The binder covers an acidic surface on a dihydroorotase bacterial domain-containing protein from Bacteroidales. Strands make up much of the site and offer a few aliphatic and aromatic side chains, while a helix and several loops add many aspartates and glutamates.

Target sequence: MKNKISAAFAALCLTVSPLEAQDLKTTTWSSFGVSFKAPSDITIEDDSEEGYIVSTPTYYITVQLLEGEGLKRSELASELKNIATDDEITEQSSVTEFELPQFYGVRLQGICDTEQCLYSYLLAKDESCGFYVSITYREKNDKKPEDILNSFKLEE

Starting design, a 77-residue minibinder: MSEEFRRLYEEIRRLAVRLLYRYRFRLRRSGRGDPDPEELYEDILRRIRRMLARRGLQEFYPYMPEFERMVRELIAR

This is the structural model for those sequences.
Amino acid sequence: MKNKISAAFAALCLTVSPLEAQDLKTTTWSSFGVSFKAPSDITIEDDSEEGYIVSTPTYYITVQLLEGEGLKRSELASELKNIATDDEITEQSSVTEFELPQFYGVRLQGICDTEQCLYSYLLAKDESCGFYVSITYREKNDKKPEDILNSFKLEE
Amino acid sequence: MSEEFRRLYEEIRRLAVRLLYRYRFRLRRSGRGDPDPEELYEDILRRIRRMLARRGLQEFYPYMPEFERMVRELIAR
């Protein structure tokens, strides 16, 4: 168990696994053909046209369709700031632009209630579709939310 | 009904879905079970009114009954 906290009885650590070291596994929102990688122990909270919402003990991940008609790359940052404010995210960072193989992206960090959250809009480079993504997590320096966000892919 | 209202309605629906599941998740993680449906309903409606006010969309306050019905339907699912 890495950076492990003392196991109560050190002789056998067979049942104590390093959950933070788990490999990420692909999960797919089939309604809109988008996938991403998350820790393998997900619970699907919603899987419908309303959204793809999954949780793990550590992460709460929400994906919703961003209406892509008429929305352009230049509008992403202001729209992301609007939705984060509507969601009452506090201590918002500035918006950062980034790029994935299939997406233009914008993201910000902030506080959702008492937890960290990473908010992002992803716009397909062919402008066929876009996605709102949010990831709620506990520790500010946890980098796995960025890994999850960076794993987004369009199916096919 | 205007295209502007249609876009707003869908935006509010997505907001309500986000709030509904986030609230349920937080309560379950804290061990307090599912939220009281009436408290959840009131909290979501309060958030919608704040969003309309913040965006200067007070002209849509007369449509609150439509948002209320939508939120009721989402919570009942």
């Amino acid at each position: 168990m890495k950076n492990k906290i003392s196991a109560a009885f050190a002789a056998l650590c067979l049942t104590v696994s390093p959950l933070e070291a788990q490999d990420l596994k692909t999960t797919t929102w089939s309604s809109f053909g988008v996938s991403f990688k998350a820790p393998s122990d997900i619970t699907i909270e919603d899987d419908s046209e309303e959204g793809y919402i999954v949780s793990t003990p550590t992460y709460y991940i929400t994906v919703q369709l961003l209406e892509g008609e008429g929305l352009k790359r230049s509008e992403l940052a202001s729209e992301l700031k609007n939705i984060a404010t509507d969601d009452e995210i506090t201590e918002q960072s500035s918006v950062t632009e980034f790029e994935l193989p299939q997406f233009y992206g914008v993201r910000l960090q902030g506080i959702c209630d008492t937890e960290q959250c990473l908010y992002s809009y992803l716009l397909a480079k062919d402008e066929s579709c876009g996605f709102y993504v949010s990831i709620t997590y506990r520790e500010k320096n946890d980098k796995k939310p960025e890994d999850i966000l960076n794993s987004f892919k369009l199916e096919e | 009904m205007s295209e502007e209202f249609r876009r707003l309605y869908e935006e509010i629906r997505r907001l309500a879905v986000r709030l509904l599941y986030r609230y349920r998740f937080r309560l379950r993680r804290s061990g307090r079970g599912d939220p009281d449906p009436e408290e959840l309903y009131e909290d979501i409606l309060r958030r919608i009114r704040r969003m309309l006010a913040r965006r200067g969309l007070q002209e849509f306050y007369p449509y609150m009954p439509e948002f209320e019905r939508m939120v009721r339907e989402l919570i009942a699912r």

All structures are computed, and every statement about binding is a prediction drawn from a modeled interface, not a measurement.

In the starting design, binder helix 1 lies across the target's strands, near target I53, Y60 and Q64, and binder helix 2 meets the target segment from N82 to E88. Each step makes one substitution in the working design, meaning the best binder so far, and is compared with that design.

## Step 1: R55H

R55H, in binder helix 2, is predicted to leave binding essentially unchanged. The arginine forms a salt bridge with target D86, whereas the histidine hydrogen-bonds to the same aspartate and rests against it. A polar contact can apparently stand in for the charge pair. The working design keeps R55.

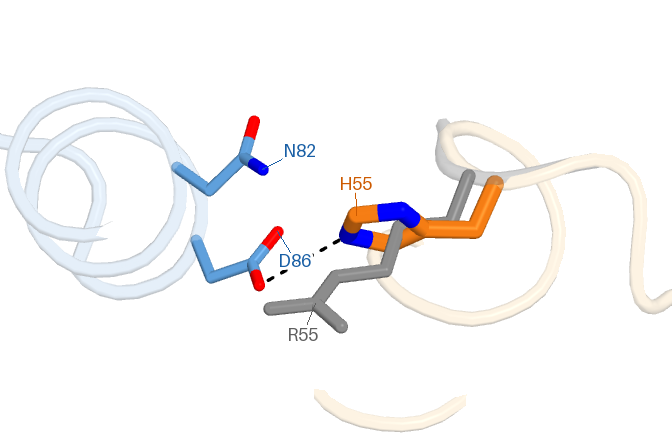
The R55H substitution, with the old side chain in gray, the new one in orange and target N82 and D86 in blue. These views use one predicted model apiece and draw its polar contacts as dashes; a bond that most other predictions lack is treated as absent in the text.

## Step 2: R55S

The computed verdict on R55S is strongly detrimental. The arginine that paired with target D86 is gone, and the binder can no longer be placed reliably on the target. Since histidine is tolerated, serine may simply be too short to reach the aspartate, though there is no dependable structure to confirm this. R55 stays.

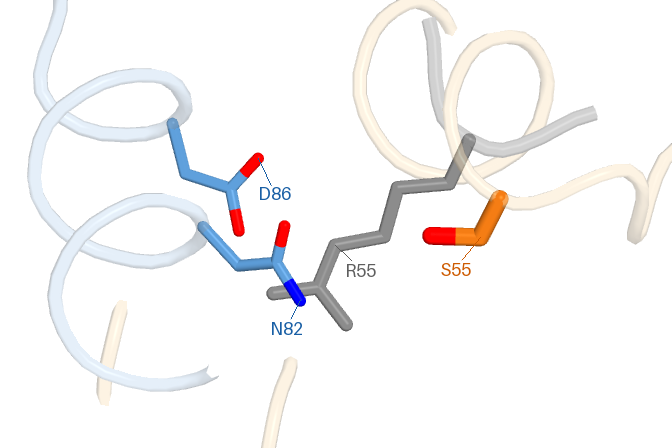
R55S, shown with target N82 and D86.

## Step 3: R18K

Predicted binding of the R18K variant is far weaker than that of the working design. From helix 1, binder R18 hydrogen-bonds to target Q64, lies against target Q64, I83 and Y132, and forms a salt bridge with target D87. With lysine, the model settles on no convincing arrangement of the complex. Positive charge alone seems insufficient, perhaps because lysine lacks arginine's flat guanidinium group and its spread of hydrogen-bond donors. The substitution is dropped.

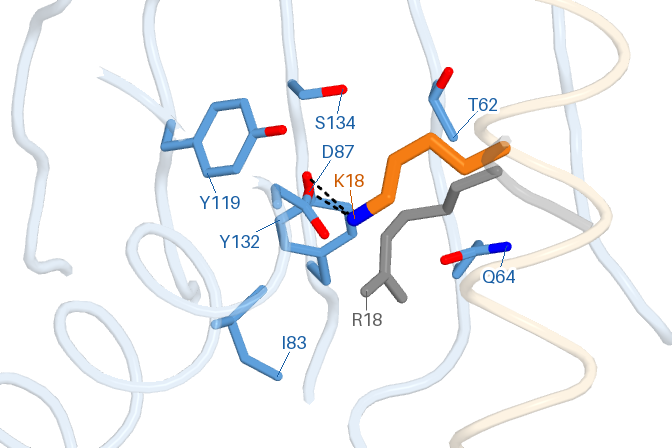
R18K among target residues including Q64, I83, D87 and Y132.

## Step 4: V17F

Here V17F, in helix 1, is examined, and modeled binding is enhanced by it. Valine touches only target E50, while phenylalanine spreads over target D46, E50, G51 and I53. The larger ring probably fills space that valine leaves open, covering the isoleucine and the surface exposed by the glycine. Elsewhere, binder R77 gains a salt bridge with target E50, and binder R13 and R26 lose their packing against target E50 and D113, respectively. V17F enters the working design.

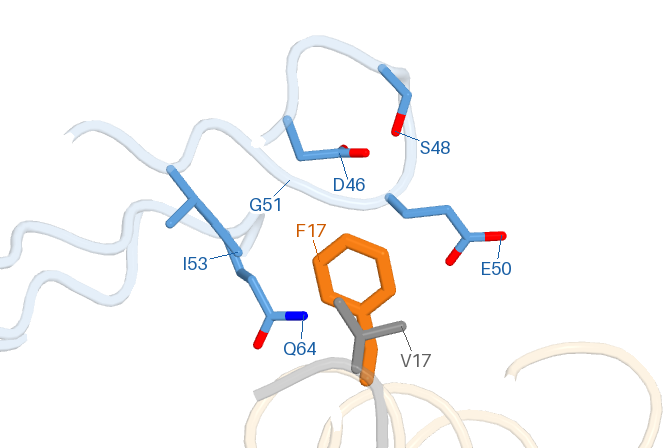
V17F beside target residues including D46, E50, G51 and I53.

## Step 5: R14Y

With R14Y in place, the target is expected to be engaged far worse than by the working design. The helix 1 arginine lies against target Q64, and tyrosine keeps that contact while adding packing against target E67, so these contacts do not explain the decline. One possible cause is the loss of positive charge near that glutamate, which the arginine paired with in the starting design. R14 is retained.

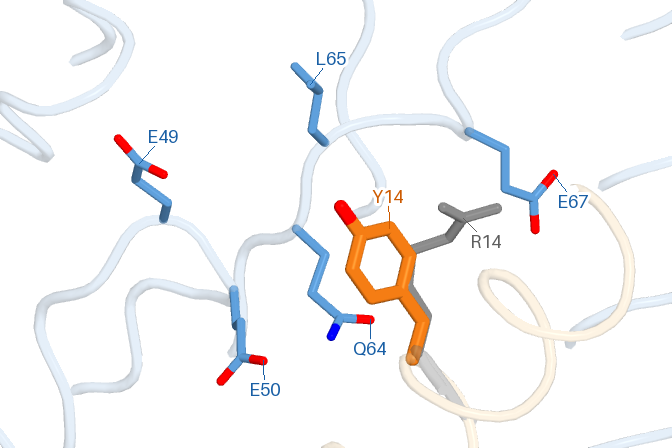
R14Y with target E49, E50, Q64, L65 and E67.

## Step 6: E3S

The predicted affinity of the E3S variant is about the same as that of the working design. Binder position 3 lies near the start of helix 1, where neither glutamate nor serine makes a lasting contact with the target. This likely accounts for the indifference, and the substitution is not adopted.

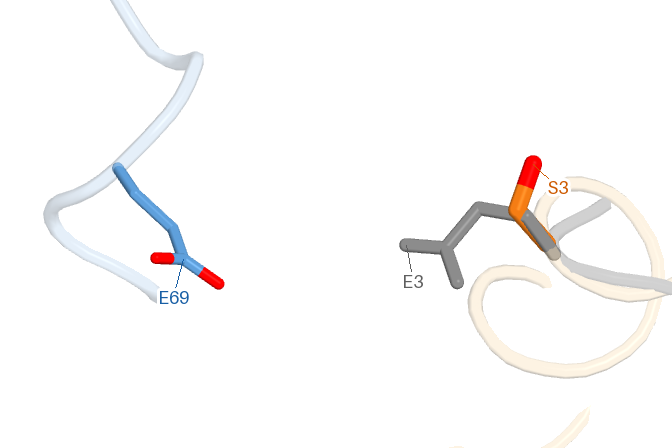
E3S, shown with target E69.

## Step 7: R18T

R18T is predicted to weaken binding greatly. Threonine keeps a hydrogen bond to target Q64 but gives up the arginine's packing against target Q64, I83 and Y132 and its salt bridge with target D87. Nearby contacts rearrange: binder R14 shifts from target Q64 toward I83 and D87, and binder R22 loses its own bridge to that aspartate. The neighbors seem unable to make up for so short a side chain, and R18 remains.

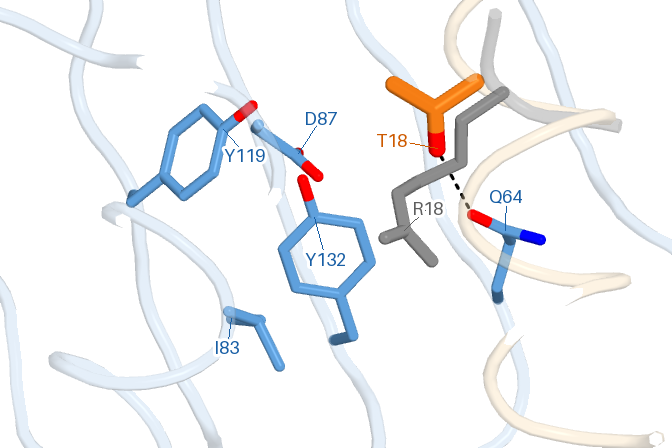
R18T with target Q64, I83, D87, Y119 and Y132.

## Step 8: R26V

For R26V, the computed verdict is inconsequential. The arginine, late in helix 1, forms a salt bridge with target D113, while valine has no persistent partner on the target. Binder R14 picks up packing against target E67. The lost bridge may contribute little, as is common for charge pairs exposed to water. The working design is unchanged.

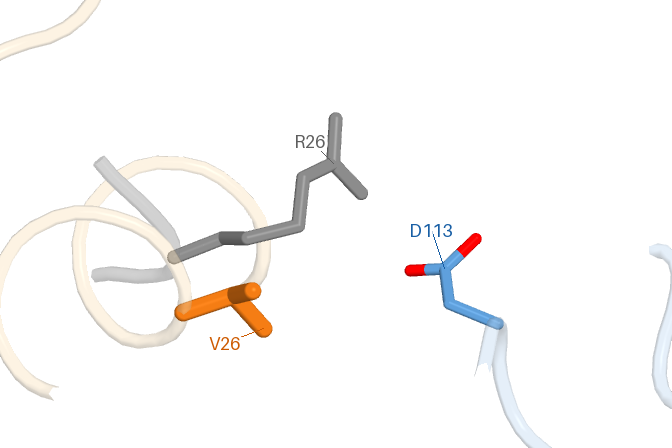
R26V, shown with target D113.

## Step 9: F17N

Modeled binding of the F17N variant is much weaker than that of the working design. Where phenylalanine covers target D46, E50, G51 and I53, asparagine only grazes target Q64. A small polar amide presumably cannot replace the broad nonpolar face of the ring. F17 is kept.

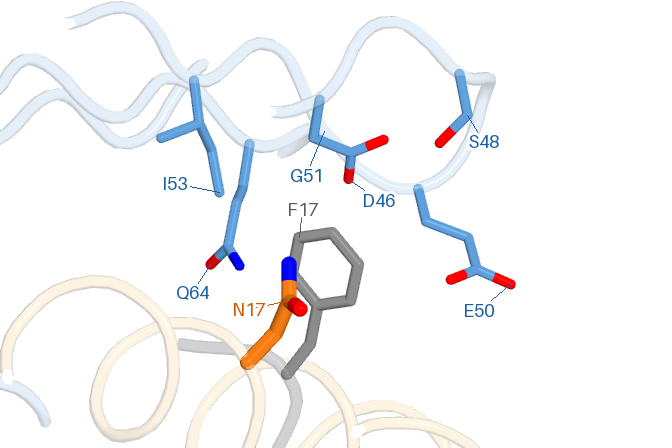
F17N with target D46, S48, E50, G51, I53 and Q64.

## Step 10: R77K

This step examines R77K, and predicted binding is essentially unaffected. The arginine, in the loop at the binder's C terminus, forms a salt bridge with target E50, whereas lysine just brushes target D46 and S48. The bridge between binder R22 and target D87 also disappears. Neither charge pair appears essential, and the substitution is not carried forward.

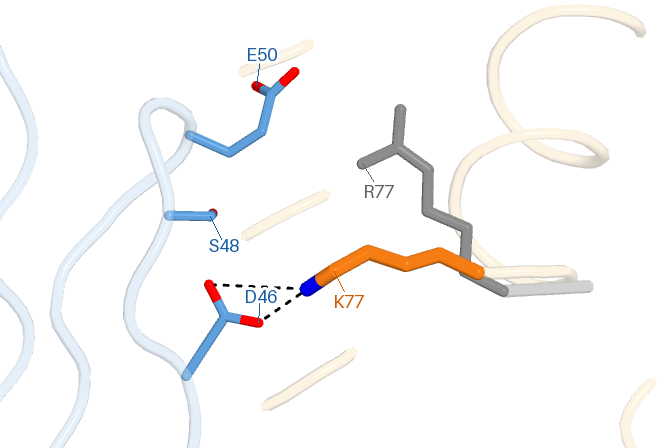
R77K with target D46, S48 and E50.

## Step 11: R6L

Carrying R6L, the binder is expected to engage the target about as well as the working design does. Neither residue holds a stable contact with the target from this early part of helix 1. A hydrogen bond from binder R54 to the backbone of target N82 is lost at no evident cost. R6 stays in place.

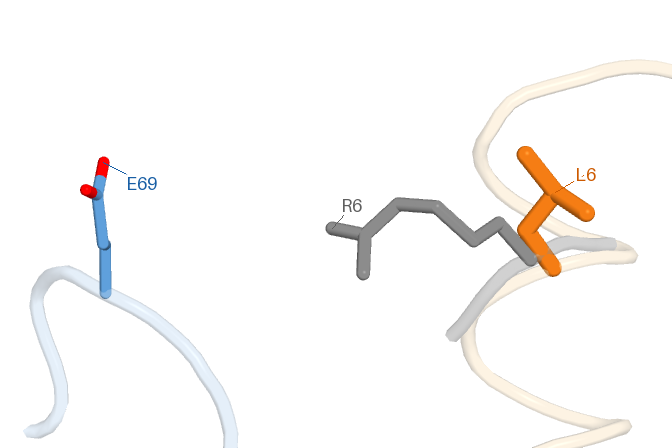
R6L, shown with target E69.

## Step 12: F17T

The computed affinity of the F17T variant is far lower than that of the working design. The ring's packing gives way to glancing contacts with target E50, I53 and Q64. Binder Y21 also loses a hydrogen bond to target D46, and binder R77 its bridge to target E50. New packing by binder R13, R26 and R29 does not appear to compensate. Like asparagine, threonine is probably too small and polar for this patch, and it is discarded.

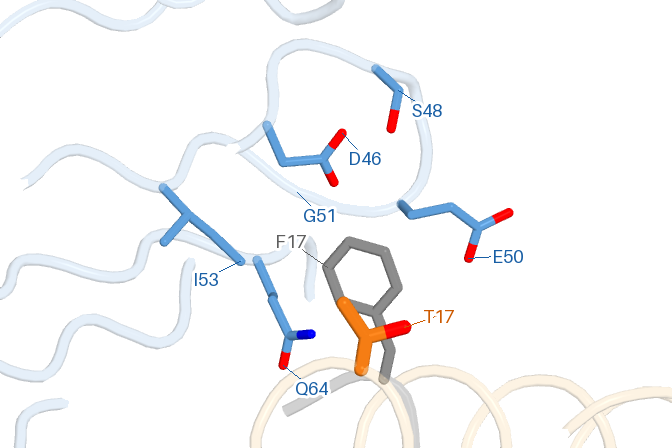
F17T beside target residues including E50, I53 and Q64.

## Step 13: E3Y

E3Y is predicted to leave binding about where it was. Glutamate has no regular partner on the target, while the longer tyrosine reaches target E69 and hydrogen-bonds to it. An isolated bond at the rim of the site may gain little over the bonds both groups would make with water. The working design keeps E3.

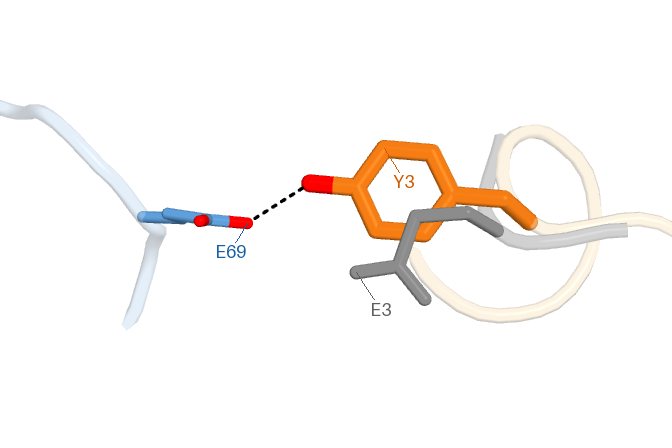
E3Y, shown with target E69.

## Step 14: R18M

The modeled verdict on R18M is severely detrimental. In place of the arginine's contacts with target Q64, I83, D87 and Y132, there is no trustworthy binding geometry to inspect. Methionine is long but uncharged and cannot donate side-chain hydrogen bonds. Taken with lysine and threonine, it suggests that this position needs reach, charge and hydrogen bonding together. R18 is retained.

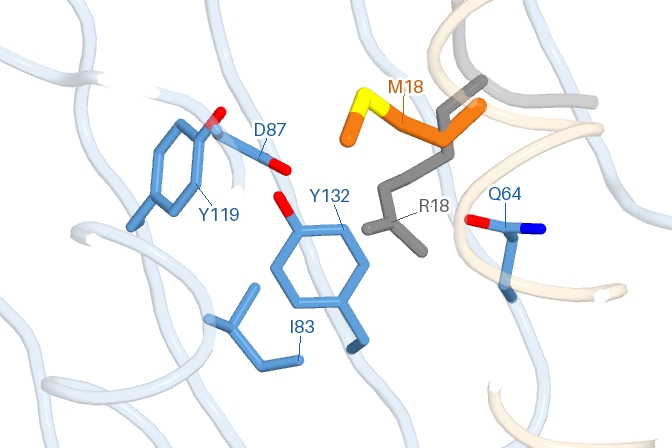
R18M with target Q64, I83, D87, Y119 and Y132.

## Step 15: F17K

For the F17K variant, predicted binding is far weaker than that of the working design. Lysine forms salt bridges with target D46 and E50 and still lies against the latter, but no longer covers target G51 or I53. Binder Y21 loses its hydrogen bond to target D46, and binder R22 its bridge to target D87. Even between two acidic residues, broad packing seems to be worth more than complementary charge. F17 remains.

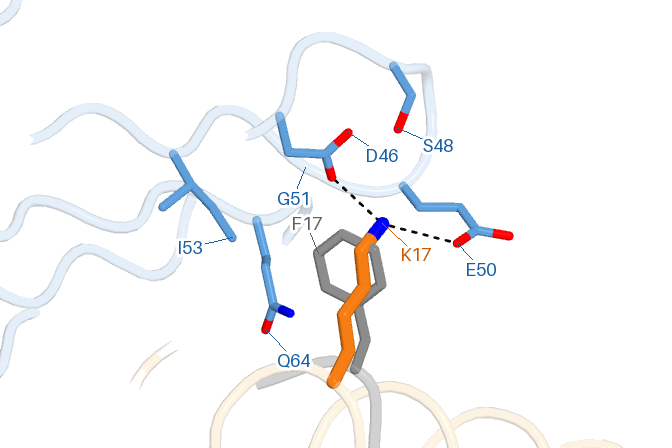
F17K beside target residues including D46, E50, G51 and I53.

## Step 16: R18W

Here R18W is examined, and computed binding is sharply diminished. Tryptophan settles against target T62, D87 and C112 and hydrogen-bonds to target S134, giving up the arginine's salt bridge and its contacts with target Q64, I83 and Y132. Binder R14 shifts from target Q64 toward D87 and Y132. The bulky, neutral ring finds contacts of its own but apparently cannot reproduce the arginine's network, and it is not adopted.

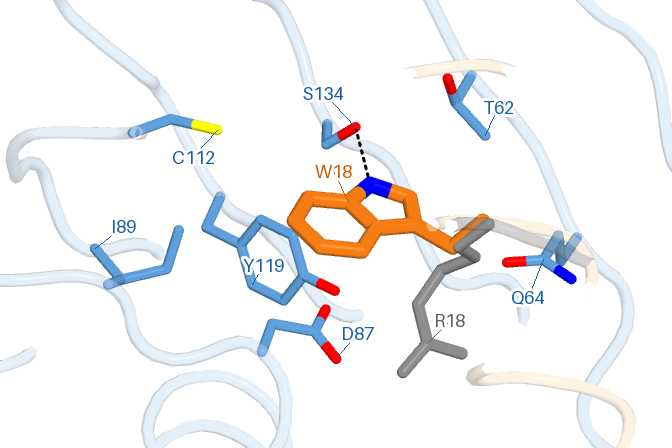
R18W among target residues including T62, D87, C112 and S134.

## Step 17: R50N

With R50N in helix 2, the target is predicted to be engaged about as well as before. A salt bridge with target E88 shrinks to a marginal contact, but binder R46 forms a new bridge to the same glutamate. Binder R26 gains packing against target D113, and binder R22 loses its bridge to target D87. Neighboring arginines on helix 2 may be able to cover for one another. The working design keeps R50.

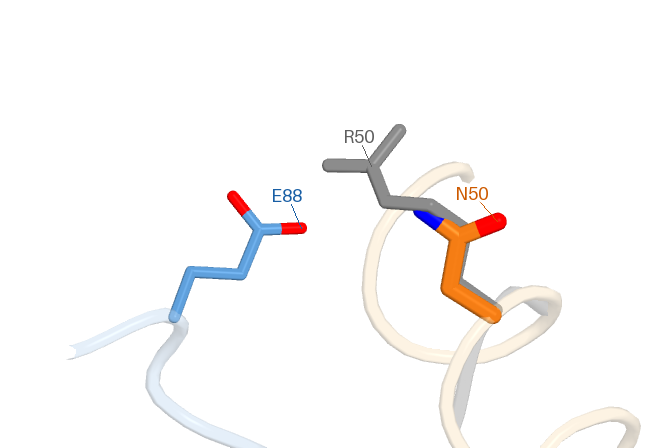
R50N, shown with target E88.

## Step 18: R22F

The predicted affinity of the R22F variant is higher than that of the working design. The helix 1 arginine forms a salt bridge with target D87, hydrogen-bonds to target Y119 and touches target C112. Phenylalanine instead lies against target Y60, C112 and D113, with a backbone hydrogen bond to Y60 that the starting design also had. Binder R29 loses a bridge to target E115.

The arginine's bridge had already vanished without penalty in steps 10 and 17, so the substitution plausibly trades a dispensable charge pair for better aromatic packing. R22F joins V17F in the working design.

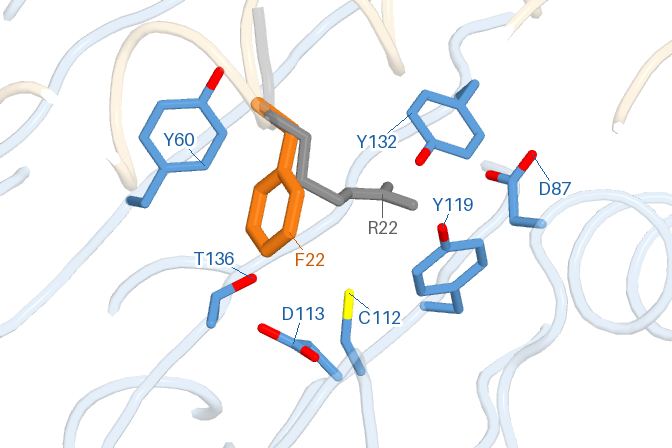
R22F among target residues including Y60, D87, C112, D113 and Y119.

## Step 19: L15H

L15H, in helix 1, is predicted to weaken binding. Leucine rests against target D86, while histidine touches both target D86 and D87 and hydrogen-bonds to the latter. Binder R29 regains its bridge to target E115 but loses a hydrogen bond to the backbone of target P57. The contacts do not readily explain the decline, although partly burying a polar ring could cost more than its new bond returns. L15 is kept.

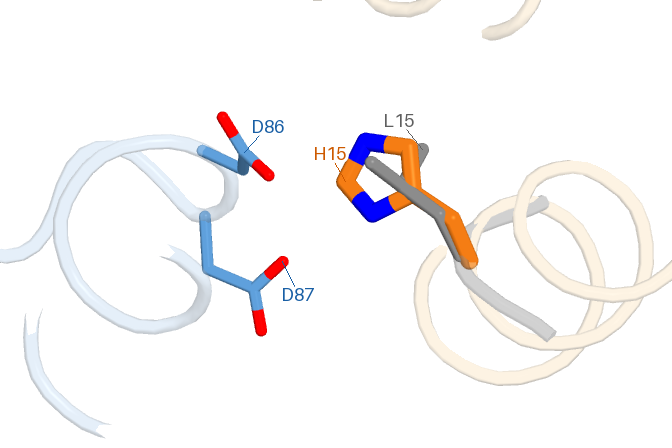
L15H with target D86 and D87.

## The final design

The best design carries V17F and R22F. It is predicted to bind far better than the starting design, and its interface is modeled with confidence.

Final sequence: MSEEFRRLYEEIRRLAFRLLYFYRFRLRRSGRGDPDPEELYEDILRRIRRMLARRGLQEFYPYMPEFERMVRELIAR

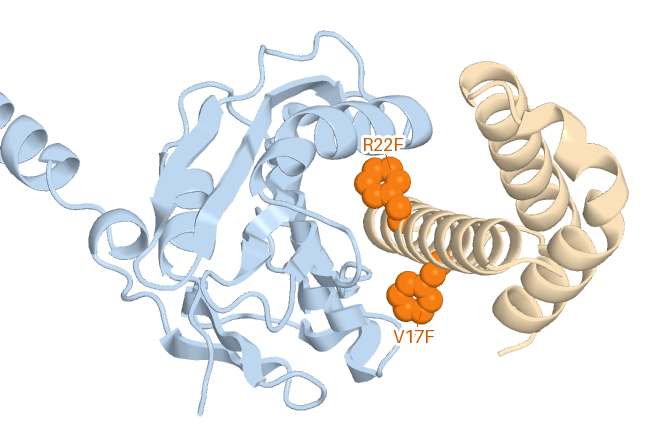
The final complex, with the target in pale blue, the binder in pale orange and the side chains introduced by V17F and R22F as orange spheres.

## What the target wants from a binder

The predictions favor aromatic packing along binder helix 1, combined with well-placed arginines. Phenylalanine is preferred at binder position 17, over target G51 and I53, and at position 22, against target Y60 and C112. Binder Y21 and F25 extend this aromatic face, though neither was varied. Binder position 18 calls for arginine, which meets target Q64, I83, D87 and Y132 at once. On narrower evidence, arginine is favored over tyrosine at position 14, and leucine over histidine at position 15. On helix 2, position 55 appears to need a polar side chain that reaches target D86, such as arginine or histidine.

The predictions argue against small polar residues or lysine at binder position 17, against lysine, threonine, methionine or tryptophan at position 18, and against serine at position 55. The single substitutions tried at positions 3, 6, 26, 50 and 77 make little difference. Although the target surface is acidic, extra salt bridges are not a reliable route to better modeled binding, and at positions 17 and 22 an aromatic ring is favored over a positive charge.